Engineer: The target is a thioredoxin domain-containing protein from unclassified candidate division Zixibacteria.

Target sequence: MLITGLSCSKKKEPQKTSQSESEPQTGLSVDAARLSRPFPSVILKDLRDKVIASDQILHGKNTVVMFISPTCEPCSEEIAKWKPVVPTLDKSFQVIGVSSDPVSELVYYVKEYQINFQVYSDPAAELAGYFSISTYPTVVGVTPQGIVKFIRPGYSAQLSPARYLQAF

Starting minibinder: QNFGFLDFSGMSPKFRRRVLRIVRKRYKQIKKLGYSEEEIREILKEALRFGMFQPYLLEAKRRKAQ

Here is the predicted structure of the unmutated complex.
Amino acid sequence: MLITGLSCSKKKEPQKTSQSESEPQTGLSVDAARLSRPFPSVILKDLRDKVIASDQILHGKNTVVMFISPTCEPCSEEIAKWKPVVPTLDKSFQVIGVSSDPVSELVYYVKEYQINFQVYSDPAAELAGYFSISTYPTVVGVTPQGIVKFIRPGYSAQLSPARYLQAF
Amino acid sequence: QNFGFLDFSGMSPKFRRRVLRIVRKRYKQIKKLGYSEEEIREILKEALRFGMFQPYLLEAKRRKAQ
């Protein structure tokens, strides 16, 4: 009788998944053409319908720029995550929203959802175009020096505001 | 106007009313640009899929200006 117990060499099972699967999730930013570039100066409107340059709203702070829309259902989930965080932010941080919708529609949106951070209209979609925004929400981090630090398209239940704040 | 070609399933009544109000406004704006009903339906379906109607209106305006 042949010994059959150890006839196959122990091939190392290819590690199909490893703990490193979660590492791509900890990598907040995606590869995007505008990463590490200056935040652009384009024309926005505040909710009083006043013209303001996009770089003038940064105020030398670590700025979380949230691209949102009133017709974007996951945007309401992102906003809801940030609302309790905003009043606890260190003074060196701020959160702002940007939407290509008209000011009149954003005024309703801000009131209805009780959004507690500044929201600006990008009526010509120039800022959205610069970042090639095709997924809502998209979160962009901008350093106090006005440099794009991270770009994260899409909503994820696993990405907390703390994760974004740590990426500056 | 009948927007049965749009998928509102899964939306809360409050959110659906807001979306529908915006859809009606964008429909009128795109129609005034001279698009066919079939073209308007496709523009609105894409806009709803991505949750962003205004950029699609701006693109529609740009294409008609050529």

Analyst: Every structure here, and the effect of every substitution, is inferred from computational predictions rather than measured.

Engineer: What does F15M do in the binder's first helix?

Analyst: Predicted affinity falls, so the starting design stays. F15 lies against target T71, C72 and E73. With methionine the binder has no reliable placement, so its new contacts are unknown. The aromatic ring may help seat this version of the binder.

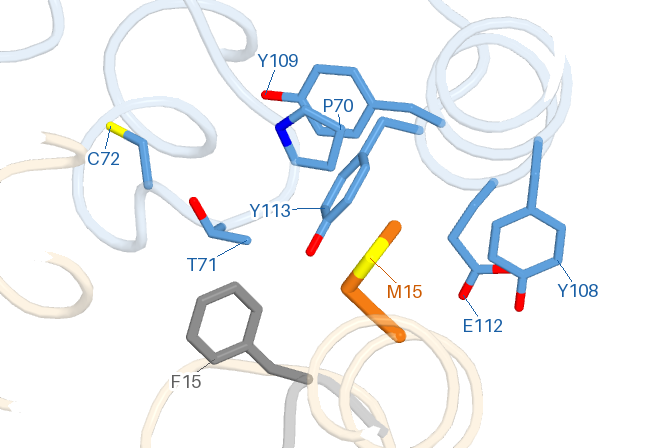
Binder F15M near target T71, C72 and Y113, with the old side chain in gray, the new one in orange and target residues in blue. The close-ups each come from a single predicted structure, whose polar contacts are dashed; the text goes by what most predictions agree on, which may be fewer bonds.

Engineer: And F53Y, in the third helix?

Analyst: It underperforms the starting design in silico. Binder F53 rests on target T71, and the tyrosine design has no dependable pose. Tyrosine adds only a hydroxyl, which may be costly to bury without a hydrogen-bond partner.

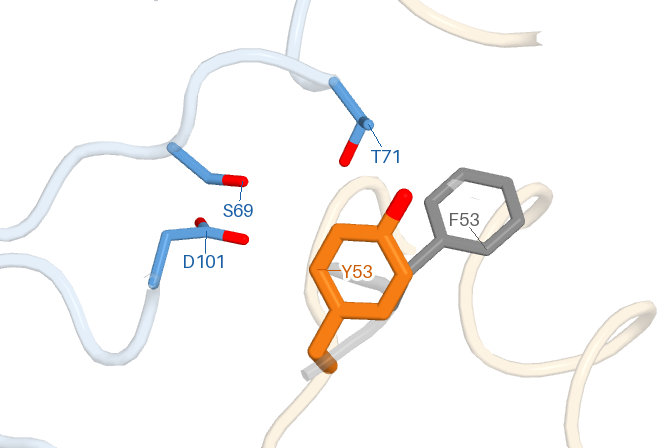
Binder F53Y beside target S69, T71 and D101.

Engineer: What about V19A, F50M and M52F together?

Analyst: Predicted binding is weaker. Binder V19, in the first helix, touches target T71. In the second helix, binder F50 only grazes target S134 and Y136, while M52 in the following loop packs against them. Alanine could leave a gap and phenylalanine could crowd the loop, but the new arrangement is uncertain and the effects cannot be separated.

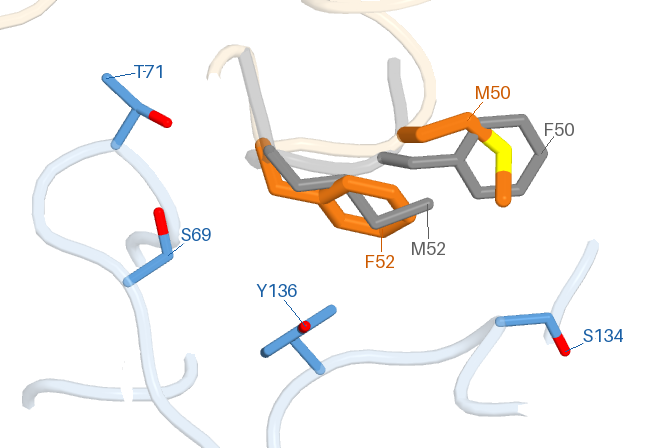
Binder M52F and F50M with target S69, T71, S134 and Y136.

Engineer: How does a design with K14F, R18Y and M52I fare?

Analyst: It is expected to be a weaker binder. In the starting design's first helix, K14 and R18 form salt bridges with target E112. Aromatic replacements cannot pair with that charge, and isoleucine puts a branched side chain in the loop. Any of these could matter, as no clear pose emerges.

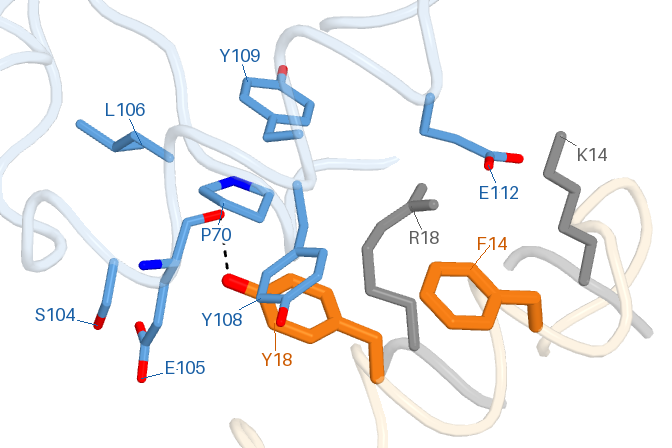
Binder R18Y and K14F near target P70, Y108, Y109 and E112.

Engineer: What happens with R18Y alone?

Analyst: Predicted affinity falls. Besides its salt bridge, binder R18 hydrogen-bonds to the backbone of target P70 and to target Y113, which it also lies against. The tyrosine cannot be placed with confidence, and it probably fails to replace arginine's combination of charge, reach and hydrogen-bond donors.

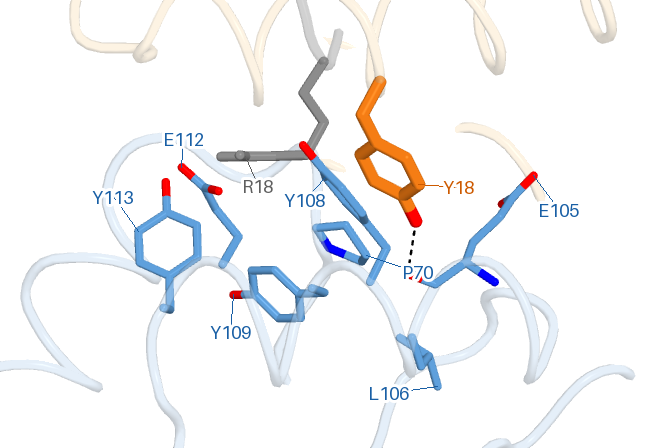
Binder R18Y with target P70, E112 and Y113.

Engineer: Suppose the substitutions are K14D, F15H and F53V.

Analyst: That set is predicted to destabilize the complex. Aspartate would put a negative charge near target E112, while histidine and valine offer less hydrophobic surface around target T71. These are inferences from the old contacts, because the new binding geometry is unclear.

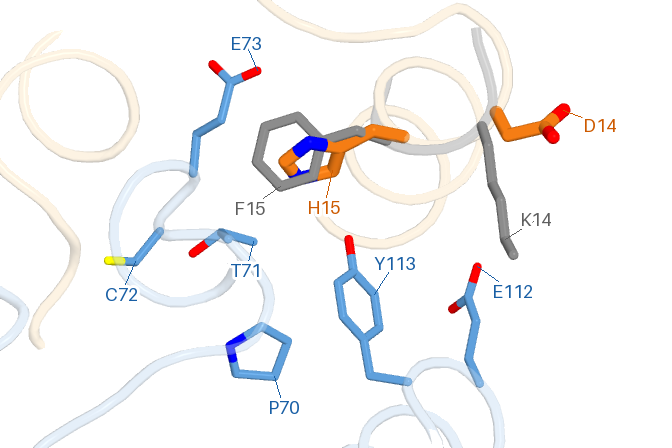
Binder F15H and K14D, laid onto the earlier design's pose, near target T71, E73 and E112.

Engineer: What about L58I in the third helix?

Analyst: Predicted binding is about the same, and the starting design remains the best design so far. Either side chain touches target A124, suggesting that this small hydrophobic contact tolerates a change in branching.

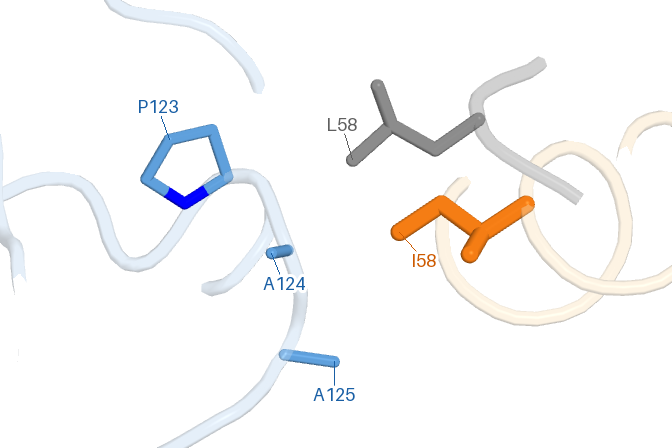
Binder L58I beside target P123, A124 and A125.

Engineer: And I22N in the first helix?

Analyst: It underperforms in silico. Binder I22 joins F15, V19 and F53 around target T71. The asparagine design has no trustworthy pose, but a polar amide plausibly fits poorly in that hydrophobic cluster.

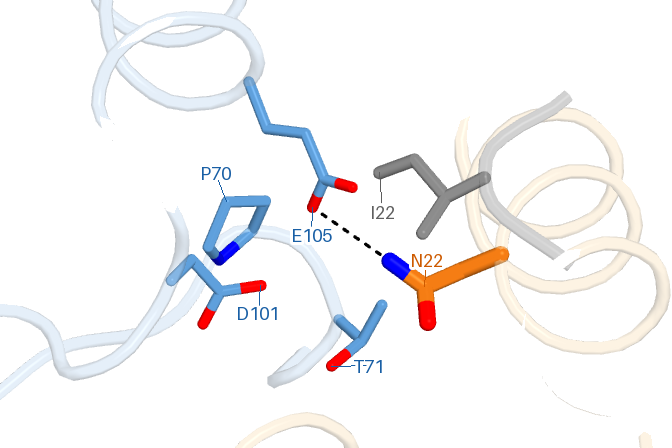
Binder I22N near target P70, T71, D101 and E105.

Engineer: What does G51Y do in the loop before the third helix?

Analyst: Predicted binding weakens. The backbone of binder G51 hydrogen-bonds to target S69 and T71. A tyrosine ring may disturb that close approach, although the prediction is too uncertain to show how.

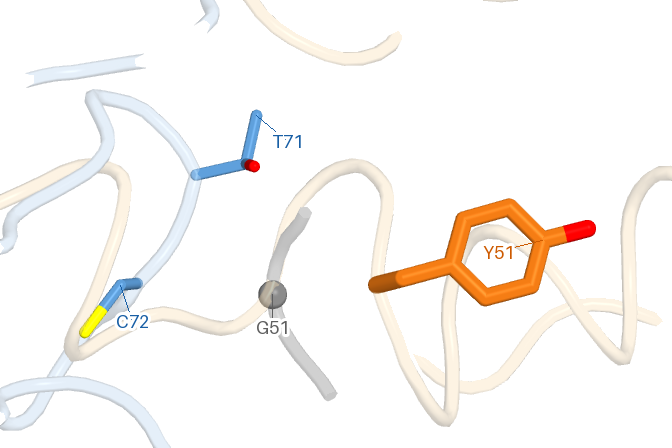
Binder G51Y, overlaid on the earlier design's pose, with target T71 and C72.

Engineer: How does I22R compare with the best design so far?

Analyst: It is expected to bind more weakly. Target D101 and E105 are nearby, but no credible pose shows arginine pairing with them. As with asparagine, the likely cost is giving up isoleucine's nonpolar contact with target T71.

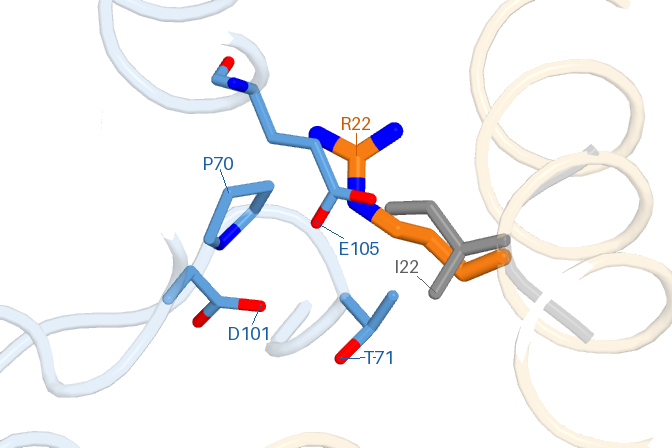
Binder I22R, laid onto the earlier design's pose, near target T71, D101 and E105.

Engineer: What about P55Q, early in the third helix?

Analyst: Predicted affinity rises sharply, making this the best design so far. Glutamine keeps proline's contact with target S100 and adds a hydrogen bond to target Y136. The pose also shifts, bringing binder R18 against target Y109 and binder M52 against target I133. The longer polar side chain and the reseating may both contribute.

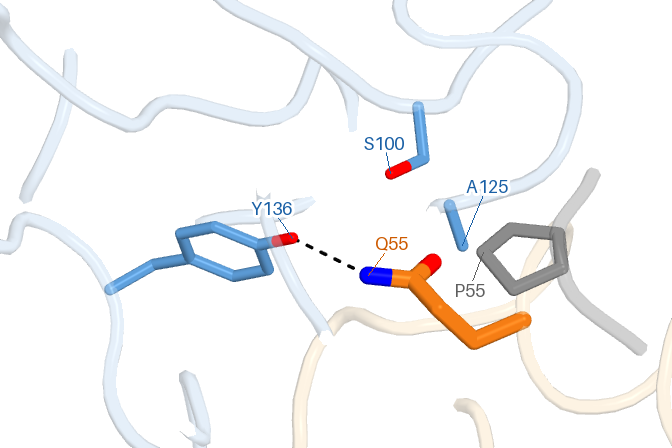
Binder P55Q with target S100, A125 and Y136.

Engineer: With Q55 carried forward, what do K25E, R26H and F53W do?

Analyst: Predicted binding is far weaker, so they are dropped. In the first helix, binder K25 forms a salt bridge with target E105, and binder R26 with target D101 and E105. Glutamate would repel that acidic patch, histidine is mostly uncharged, and tryptophan might crowd target T71. The new pose is unresolved, and no single substitution can be blamed.

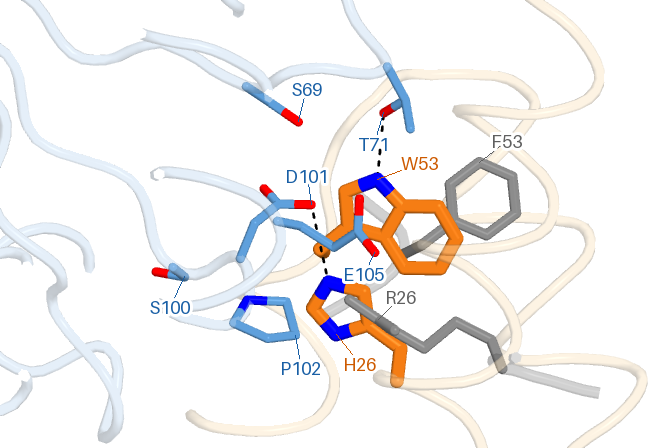
Binder R26H and F53W near target T71, D101 and E105.

Engineer: And F15M, R21L and Q54N on the same Q55 design?

Analyst: This design outperforms it in silico and becomes the best design so far. Binder M15 keeps the contacts with target T71 and E73, loses C72, and gains P70 and Y113. In the third helix, binder N54 still lies against target D101 and P102, and trades glutamine's packing on target S100 for hydrogen bonds to the backbone of S100 and P123. Binder position 21, in the first helix, makes no lasting contact before or after.

Elsewhere, binder S12 gains hydrogen bonds to target E73, while binder R18 loses its hydrogen bond to target P70 and its contacts with target Y113. The shorter amide may suit the target backbone, but none of the substitutions is isolated here. F15M alone lowers predicted affinity in the starting design, so either its effect depends on context or the others outweigh it.

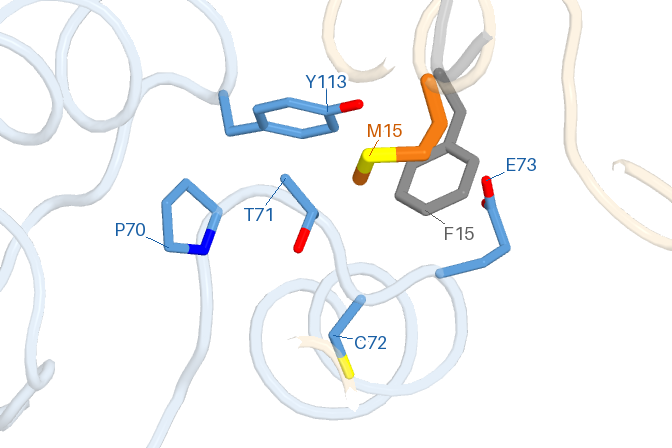
Binder F15M with target P70, T71, C72, E73 and Y113.

Engineer: Keeping those, what happens with V19Q, M52T and N54I?

Analyst: They are predicted to destabilize the complex greatly. Isoleucine's side chain cannot make asparagine's hydrogen bonds, glutamine brings polarity to the cluster around target T71, and threonine has less reach toward target S134 and Y136. Each is a possible cause, with no reliable pose to decide among them.

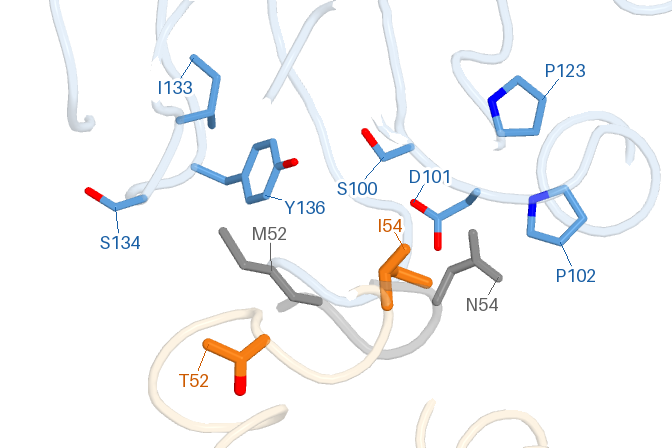
Binder N54I and M52T, overlaid on the earlier design's pose, near target S100, P123, S134 and Y136.

Engineer: What does G51A do?

Analyst: Predicted affinity falls steeply, and glycine stays. In the best design so far, the backbone of binder G51 hydrogen-bonds to target S69. Adding just a methyl group leaves the binder's placement in doubt, and the contacts do not explain so large an effect.

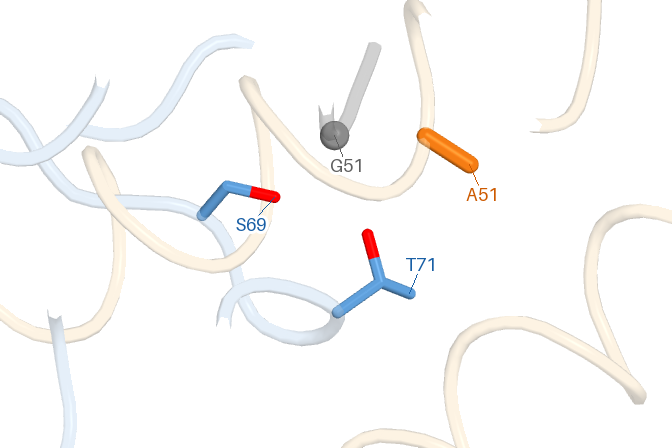
Binder G51A, laid onto the earlier design's pose, beside target S69 and T71.

Engineer: And G51S?

Analyst: Predicted binding is stronger, and serine is kept. Binder S51 retains the backbone hydrogen bond to target S69 and adds contact with target C72. Serine is larger than alanine, so size alone cannot explain this position. Its polarity may help, though no hydrogen bond from its hydroxyl to the target is predicted.

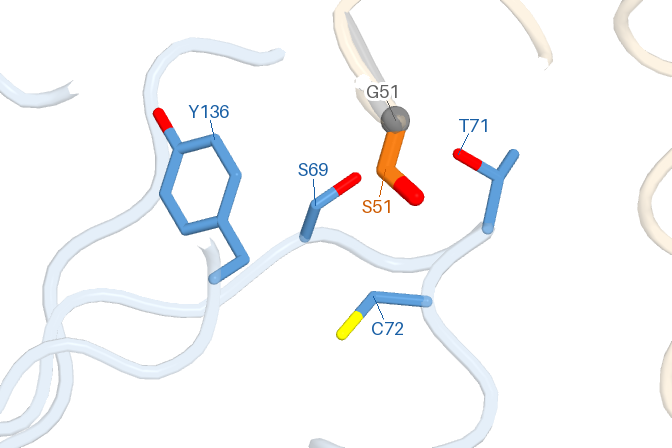
Binder G51S with target S69, T71, C72 and Y136.

Engineer: Which design is best overall?

Analyst: The one carrying F15M, R21L, G51S, Q54N and P55Q. It is expected to be a far stronger binder than the starting design, and its interface is predicted with confidence.

Final sequence: QNFGFLDFSGMSPKMRRRVLLIVRKRYKQIKKLGYSEEEIREILKEALRFSMFNQYLLEAKRRKAQ

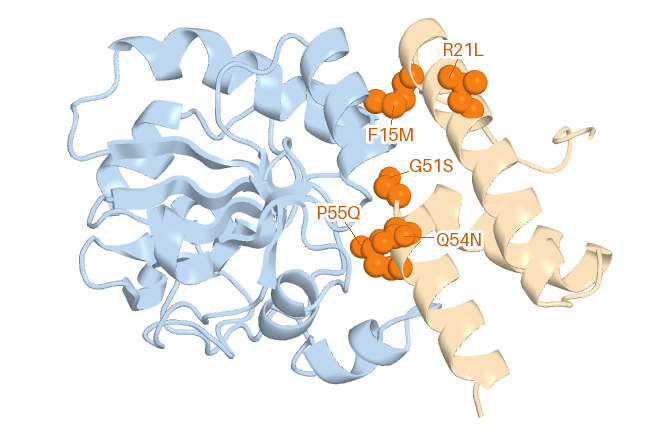
The whole final complex, with the target in pale blue, the binder in pale orange and side chains that differ from the start as orange spheres.

Engineer: What does this target want from a binder?

Analyst: The predictions favor hydrophobic side chains around target T71, supplied by binder M15, V19, I22 and F53, with binder M52 against target S134 and Y136. They also favor keeping the first helix positively charged: binder K14 and R18 sit by target E112, and binder K25 and R26 pair with target E105.

The clearest single gain in predicted affinity is glutamine at binder position 55, reaching target Y136. Serine is favored at binder position 51, beside target S69 and C72. Hydrogen bonds from binder N54 to the target backbone, and from binder S12 to target E73, accompany a predicted gain, though their share is unknown. Binder position 58 accepts leucine or isoleucine.

The predictions disfavor asparagine or arginine at binder position 22, tyrosine at 18, 51 or 53, and alanine at 51. Removing or reversing the positive charges facing the target's acidic residues also looks unfavorable, although most of that evidence comes from combined substitutions.